User: A serine sits among the largely nonpolar helix residues of the site on my target, a STAS-like domain-containing protein from Legionella. How does my nanobody engage it?

Target: MTSFKINLKDMIASEPSRASAVNIRKEILNLLKVYDTVQLDLKNVNFTPSVADEIIGVLATELGAVIFKQKIHLINVSESQKALMSHVVARRLINSEKSFHKL

Starting nanobody: DVQLVESGGGLVQPGGSLRLSCAYSGSDFVLRTVDWYRQAPGKERELVAGIKIPFFGGADSTNYADSVKGRFTISRDSAKNTVYLQMNSLKPEDTAVYYCNARAFSGTRLYDYWGQGTQVTVSS

Modelled complex:
């Protein structure tokens, strides 16, 4: 199993905008073409809700909930970051989805 | 898919206690919520208590219907893949079939799953 570690602070600091968030997400997806997993180091990262949504929220809709948890490993995550990211993922998946009843 | 199995129902006198269990199993899912509903004869199904599970972990959050606050406690043992409903100070109006409901993400979709129900009867 191969893994690549991203220091997310470094990537955001060079382009702190929604456009840079899209580029970061695309790079994560490209790395997953080569590596089995990607570690995202969230140390000292201050997300706005829109940047968190573009990187984490949209990434969850592109990978799906199970694959996301399998392939994206978040490290050095604060409790406030967990709460924000949990919110944006849930919102994206719920808003893009209907409940299906199974017996 | 998620499979749910309820247990722990029965007949109990007013003031008594019961503990309901909802064991969940399956593959390819991320749990979002596990809720207890109940349905008395001639009434609509109503939410009793629920647990919301944050996608990235941390503390579960819980909620309760006003009619059961202070008497019922919902909890989760993730090691046993089980959610419990501890029901204390039971009243005749708590008589109902109790259903476990799970909402879980699979892929990009949120799915609803229901157990078969377990009967709780509170009677003198």
């Amino acid at each position: 199993m191969t893994s690549f570690k991203i220091n997310l602070k470094d990537m955001i600091a060079s382009e702190p905008s929604r456009a840079s968030a899209v580029n970061i997400r695309k790079e994560i997806l490209n790395l997953l073409k080569v590596y089995d997993t990607v570690q995202l180091d969230l140390k000292n990262v201050n997300f706005t809700p829109s940047v968190a949504d573009e990187i984490i929220g949209v990434l969850a809709t592109e990978l799906g909930a199970v694959i996301f948890k399998q392939k994206i490993h978040l490290i050095n995550v604060s409790e406030s970051q967990k709460a924000l990211m949990s919110h944006v993922v849930a919102r994206r998946l719920i808003n893009s989805e209907k409940s299906f009843h199974k017996l | 898919d998620v499979q749910l199995v309820e247990s722990g129902g029965g007949l109990v006198q007013p003031g008594g206690s019961l503990r309901l269990s909802c064991a969940y199993s399956g593959s390819d899912f991320v749990l979002r919520t596990v809720d207890w509903y109940r349905q008395a004869p001639g009434k609509e199904r109503e939410l009793v208590a629920g647990i919301k599970i944050p996608f990235f972990g941390g503390a579960d959050s819980t909620n309760y219907a006003d009619s059961v606050k202070g008497r019922f406690t919902i909890s989760r043992d993730s090691a046993k893949n089980t959610v419990y409903l501890q029901m204390n100070s039971l009243k005749p109006e708590d008589t109902a079939v109790y259903y476990c409901n799970a909402r879980a993400f699979s892929g990009t979709r949120l799915y609803d799953y229901w157990g078969q129900g377990t009967q709780v009867t509170v009677s003198s």

Model: All structures and binding effects here come from computation, not measurement. Numbering runs sequentially along each chain, without an antibody scheme.

That serine is the target's Ser86, which forms hydrogen bonds involving the backbone at the binder's Phe55 and Phe56, in CDR2. The binder's Val30 in CDR1 and Phe105 in CDR3 both rest against the target's Ala65. Each round edits the baseline, the best binder so far.

User: The first round is R109F+Y113R, in CDR3. Arg109 forms a salt bridge with the target's Glu97, while Tyr113 has no steady contact. Is the variant a stronger binder?

Model: No, it is predicted to bind about as well, so the baseline stays. Phe109 only grazes the target's Lys98, and Arg113 makes no lasting contact. The salt bridge seems dispensable, perhaps because exposed charges are also well satisfied by water.

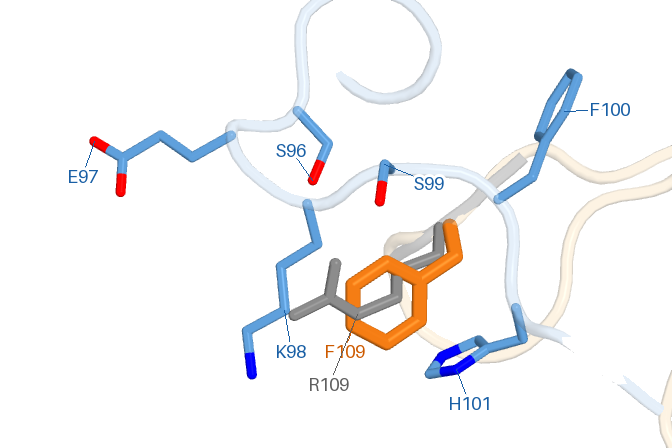
R109F near the target's Glu97 and Lys98, with the old side chain gray, the new one orange and target residues blue. Only one of the repeated predictions is pictured each time, with dashes for its possible hydrogen bonds; some don't hold up in repeat predictions, and the text doesn't count them.

User: Next is F55R+R109N. Besides removing that bridge, it replaces Phe55, which packs against the target's Ala65, Phe68, Lys69, Ser86 and Val89, with backbone hydrogen bonds to Lys69 and Ser86. Is this a poorer binder than the baseline?

Model: Yes, far poorer by prediction, with no reliable placement on the target. Putting a charge on that mostly nonpolar surface is the likely cost, though the two edits aren't separated.

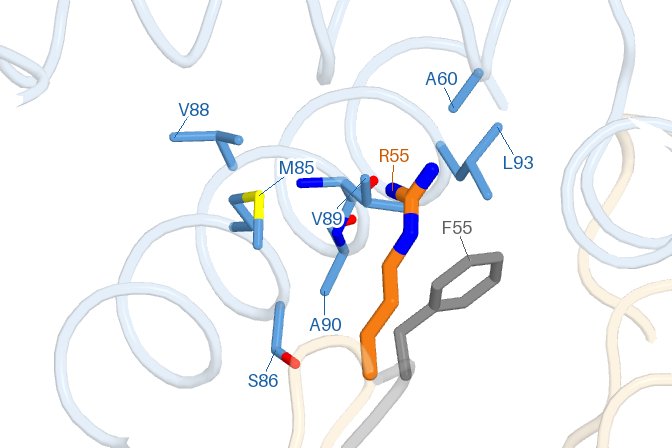
F55R laid onto the earlier pose, near the target's Ser86, Val89 and Ala90.

User: The binder's Phe56 nestles among the target's Ile56, Phe68, Leu74, Met85, Ser86 and Val89. How does F56L alter the interaction?

Model: The modelled interaction is greatly diminished, and no dependable pose emerges. Leucine is hydrophobic too, but probably cannot fill this pocket as a flat ring does.

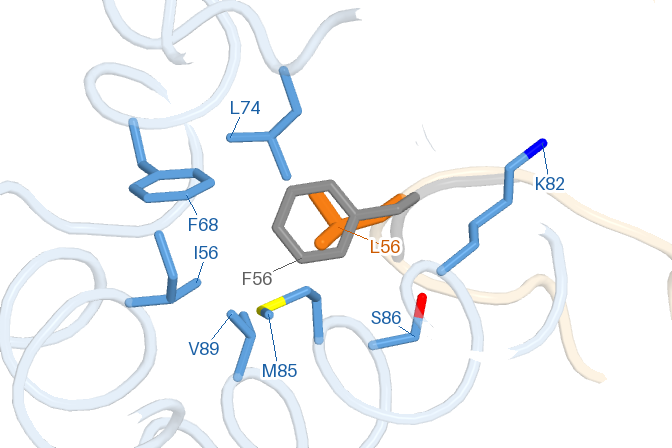
F56L among the target's Ile56, Phe68, Leu74 and Met85.

User: F55W enlarges the ring lying against the target's Phe68 and Val89. Is binding impaired?

Model: Yes, severely, in the prediction. The pose becomes uncertain, so contacts can't explain it, but tryptophan's double ring may be too bulky for this space.

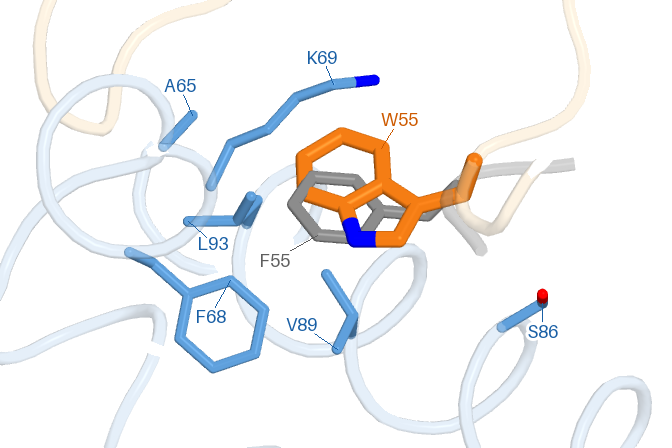
F55W beside the target's Ala65, Phe68, Lys69 and Val89.

User: In R32S+F56Y, CDR1's Arg32 only brushes the target's Ala90 and Ile94, and Phe56 is the ring in the pocket. Is affinity likely to rise or fall?

Model: It is expected to fall. Tyr56 keeps the target's Phe68, Leu74 and Met85 and the Ser86 hydrogen bond, but loses Ile56 and Val89. Ser32 has no steady contact, while the binder's Leu110 gains packing on Ile94. The hydroxyl may suit the oily pocket poorly, though either edit could contribute.

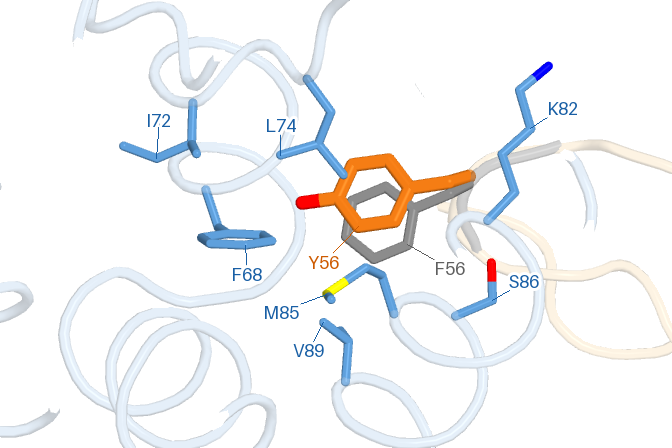
F56Y near the target's Phe68, Leu74, Met85 and Ser86.

User: Does F56Y alone, changing that same pocket ring, leave binding unchanged?

Model: No, predicted binding goes down, this time without a trustworthy pose. The added hydroxyl is therefore enough to hurt, plausibly because it sheds water without finding a good partner.

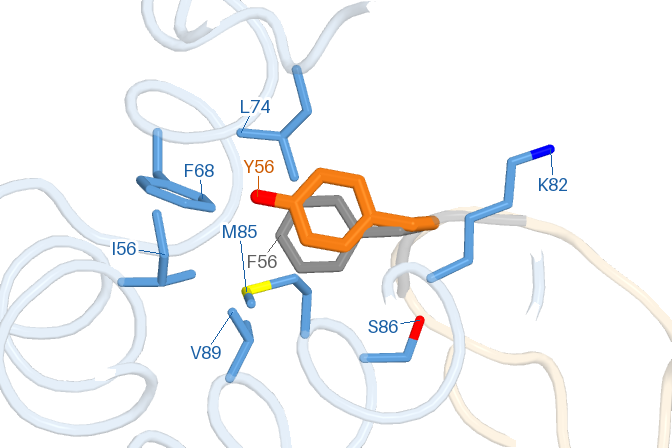
F56Y with the target's Ile56, Phe68, Leu74 and Val89.

User: The binder's Pro54, just before the two rings, hardly touches the target's Ser86. Is P54V a stronger binder?

Model: No, it is predicted to be much weaker, with no settled pose. So light a contact doesn't explain that. Valine branches right beside the backbone and might distort the loop presenting the rings.

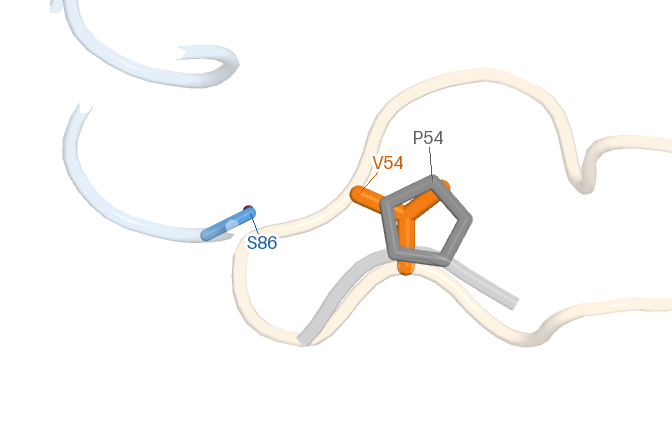
P54V beside the target's Ser86.

User: T33S+K52F changes Thr33 in CDR1 and Lys52 in CDR2, neither in steady contact with the target. Is it a poorer binder than the baseline?

Model: Yes, it is computed to be poorer. Neither new residue engages the target, so contacts offer no explanation. One or both positions may help support the loops.

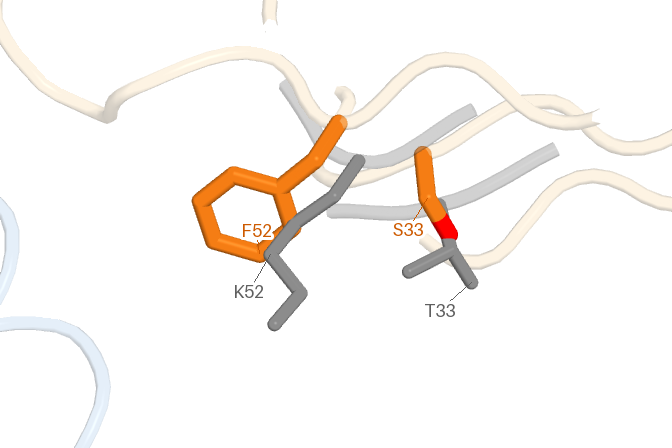
T33S+K52F, with no target residue close enough to be drawn.

User: How does F55L, replacing the ring against the target's Ala65, Phe68 and Lys69, alter the interaction?

Model: The predicted interaction is sharply diminished, and the binder has no convincing placement. With both a larger and a smaller hydrophobic residue faring badly, the position appears to select for shape.

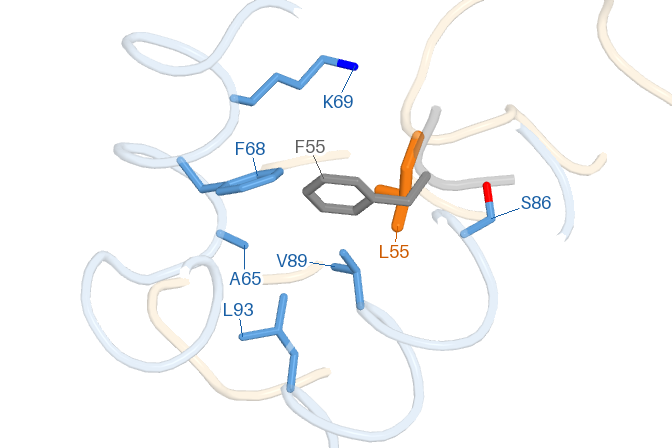
F55L near the target's Ala65, Phe68, Lys69 and Val89.

User: In CDR3, Thr108 rests on the target's Thr61, and Arg109 pairs with its Glu97. Is binding impaired by T108I+R109S?

Model: No, it's preserved in the model, and the baseline stays. Ile108 keeps Thr61 and adds packing on the target's Leu93 and a backbone hydrogen bond to its Ser96. Ser109 just skims the target's Phe100. Gains might offset the lost bridge, or neither may matter much.

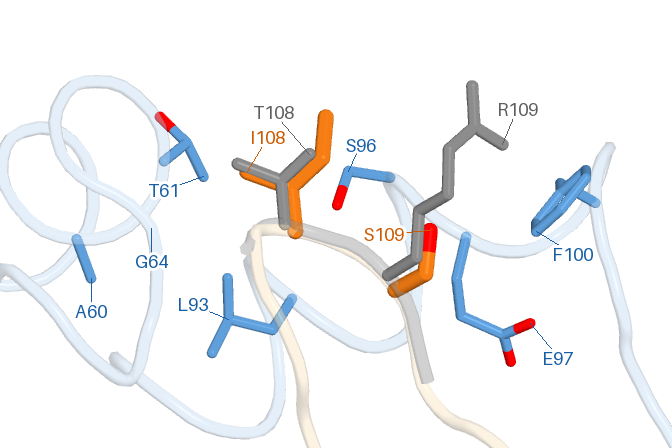
T108I+R109S near the target's Thr61, Leu93, Ser96 and Glu97.

User: F56S+D112Q changes the pocket ring and CDR3's Asp112, which lies against the target's His101. Is a gain or loss of affinity likely?

Model: A large loss is predicted, with no reliable pose. Serine would leave the pocket mostly empty, which is the likelier cause, but this pair doesn't isolate it.

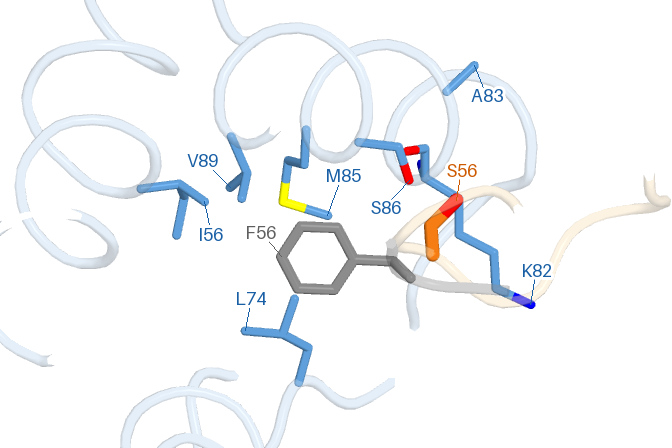
F56S laid onto the earlier pose, near the target's Ile56, Leu74 and Met85.

User: CDR3's Leu110 lightly touches the target's Ile94, Glu97 and Phe100. Does L110H leave binding unchanged?

Model: No, computed binding goes up, and this becomes the baseline. His110 packs against Ile94, trading three glancing contacts for a firmer one. A flat, partly polar ring may suit this spot, where a hydrophobic residue borders charged ones.

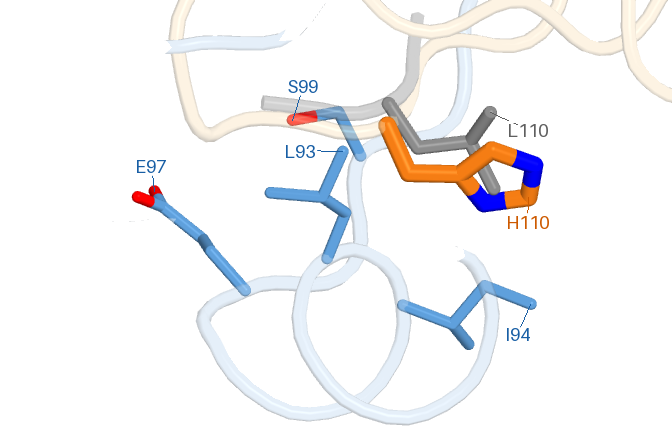
L110H beside the target's Leu93, Ile94 and Glu97.

User: With His110 in place, F55N+G58D replaces the ring on the target's Phe68 and Val89, plus CDR2's Gly58, which grazes its Glu79 and Lys82. Is this a stronger binder?

Model: No, the prediction is far weaker binding and no credible pose. Asparagine gives up the nonpolar ring, while aspartate could restrict the loop or repel Glu79. Their shares can't be separated.

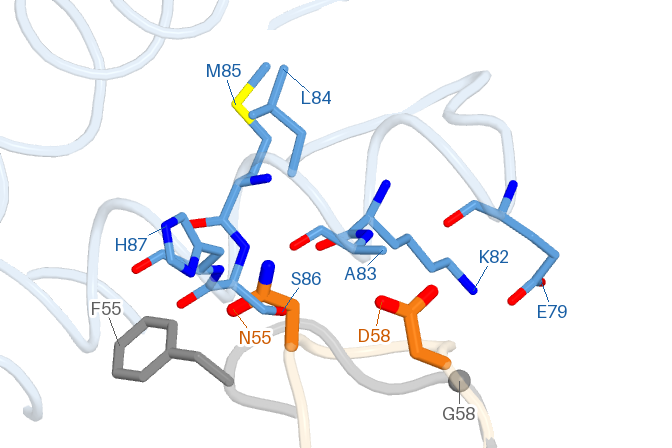
F55N+G58D laid onto the earlier pose, near the target's Glu79, Lys82 and Ser86.

User: F55I changes that same ring, with its broad packing and two backbone hydrogen bonds. Is it a poorer binder than the baseline?

Model: Yes, it is modelled as far poorer. Ile55 packs only on the target's Val89 and Ala90, losing Ala65, Phe68, Lys69 and Ser86, including both hydrogen bonds. The ring seems to help seat the backbone too.

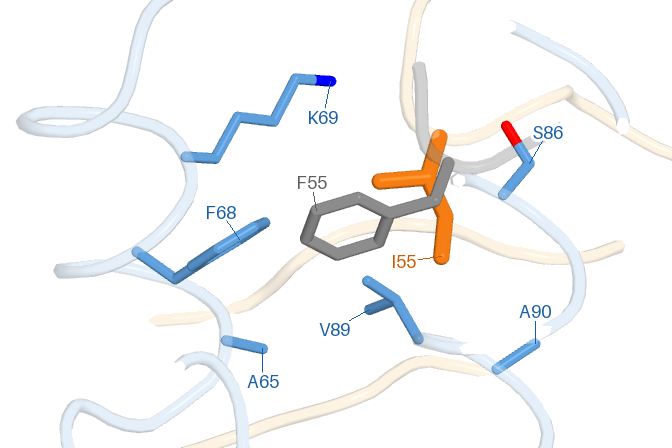
F55I among the target's Phe68, Lys69, Val89 and Ala90.

User: How does F56S by itself, at the pocket lined by the target's Ile56, Leu74 and Met85, alter the interaction?

Model: It is greatly diminished in the prediction, with no dependable placement. Serine alone suffices for a large loss, presumably because a small polar group replaces almost none of the ring's packing.

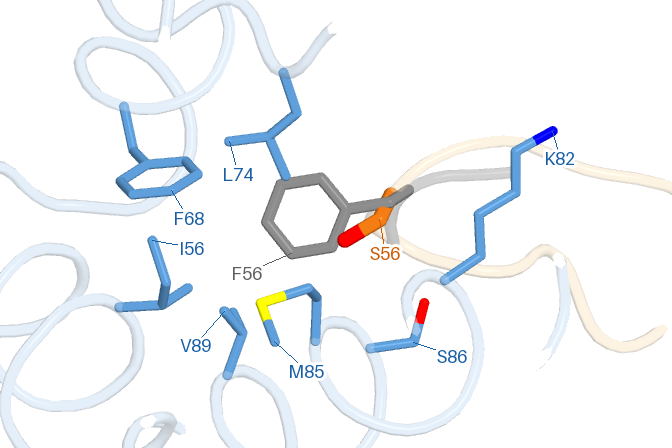
F56S among the target's Ile56, Phe68, Leu74 and Met85.

User: In the current baseline, the binder's Asp112 only brushes the target's Ser99. Is binding impaired by D112N?

Model: No, predicted binding holds, and the baseline is unchanged. Asn112 makes no steady contact, suggesting this peripheral charge contributes little.

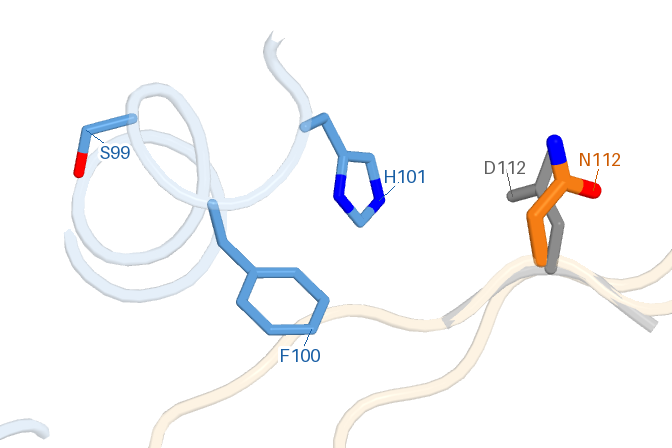
D112N near the target's Ser99, Phe100 and His101.

User: F56P+R109D replaces the pocket ring and Arg109, which now packs against the target's Glu97. Is affinity likely to be gained or lost?

Model: A heavy loss is expected, and the pose is unresolved. Proline lacks both the aromatic ring and a backbone NH, while aspartate could repel Glu97. Earlier rounds point toward position 56, without settling it.

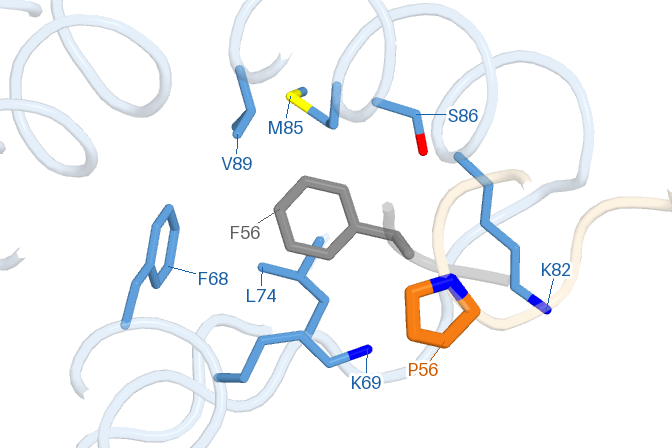
F56P laid onto the earlier pose, near the target's Phe68, Leu74 and Ser86.

User: The binder's Arg32 now packs on the target's Ile94, and Pro54 still grazes its Ser86. Does R32H+P54L leave binding unchanged?

Model: No, predicted binding goes up, and both edits join His110 in the baseline. His32 keeps Ile94, while Leu54 packs against the target's Ala83 and Ser86. Leucine branches farther out than valine, so it may reach the helix without distorting the loop. Neither edit appears alone, so the credit belongs to the pair.

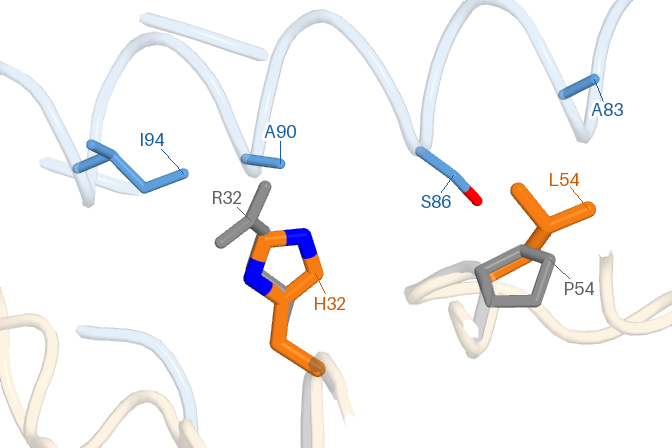
R32H+P54L near the target's Ala83, Ser86, Ala90 and Ile94.

User: CDR1's Phe29 just touches the target's Val66, and CDR2's Gly57 just touches its Lys82. Is F29S+G57R a stronger binder?

Model: No, it is computed to be much weaker, with no reliable pose. Such light contacts explain little. Phe29 may support its loop, Gly57 may permit a tight turn, or arginine may repel Lys82.

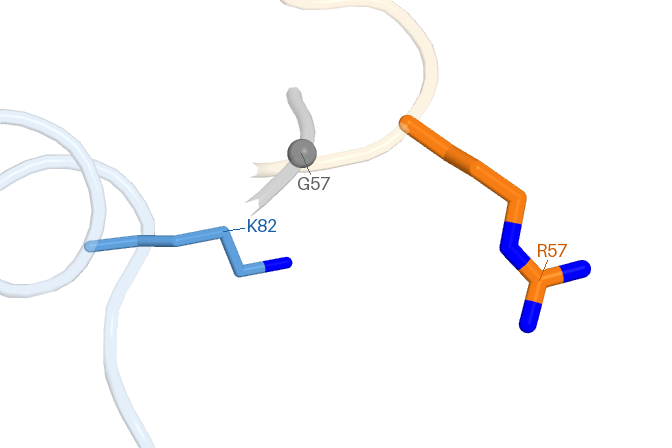
G57R laid onto the earlier pose, beside the target's Lys82.

User: Which design comes out best overall?

Model: The one carrying R32H+P54L+L110H. It is predicted to bind far better than the start, with moderate confidence in the modelled interface.

Final nanobody: DVQLVESGGGLVQPGGSLRLSCAYSGSDFVLHTVDWYRQAPGKERELVAGIKILFFGGADSTNYADSVKGRFTISRDSAKNTVYLQMNSLKPEDTAVYYCNARAFSGTRHYDYWGQGTQVTVSS

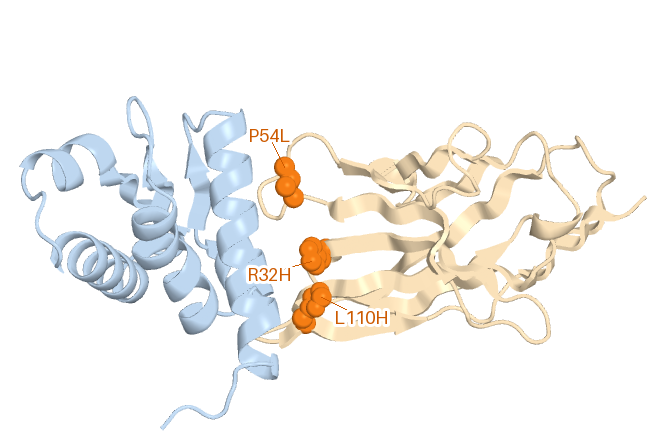
The whole final complex, with the target pale blue, the binder pale orange and side chains differing from the start as orange spheres.

User: What does this target want from a binder?

Model: The predictions favor phenylalanine at both binder positions 55 and 56. One covers the target's Ala65, Phe68, Lys69 and Val89, the other fills the pocket by its Ile56, Leu74 and Met85, and both make backbone hydrogen bonds with Ser86. Every variant replacing either ring fares worse, even with another aromatic residue.

Around that core, they favor His110 against the target's Ile94, and His32 together with Leu54, which meet Ile94 and the Ala83 and Ser86 patch respectively. The binder's Val30, Phe105 and Gly107 all engage the target's Ala65, but no edit probes them.

Binder positions 108, 109, 112 and 113 look more tolerant, and the salt bridge to the target's Glu97 seems optional. The predictions argue against valine at 54 and against the pairs T33S+K52F and F29S+G57R, so a residue with little target contact is not necessarily free to change.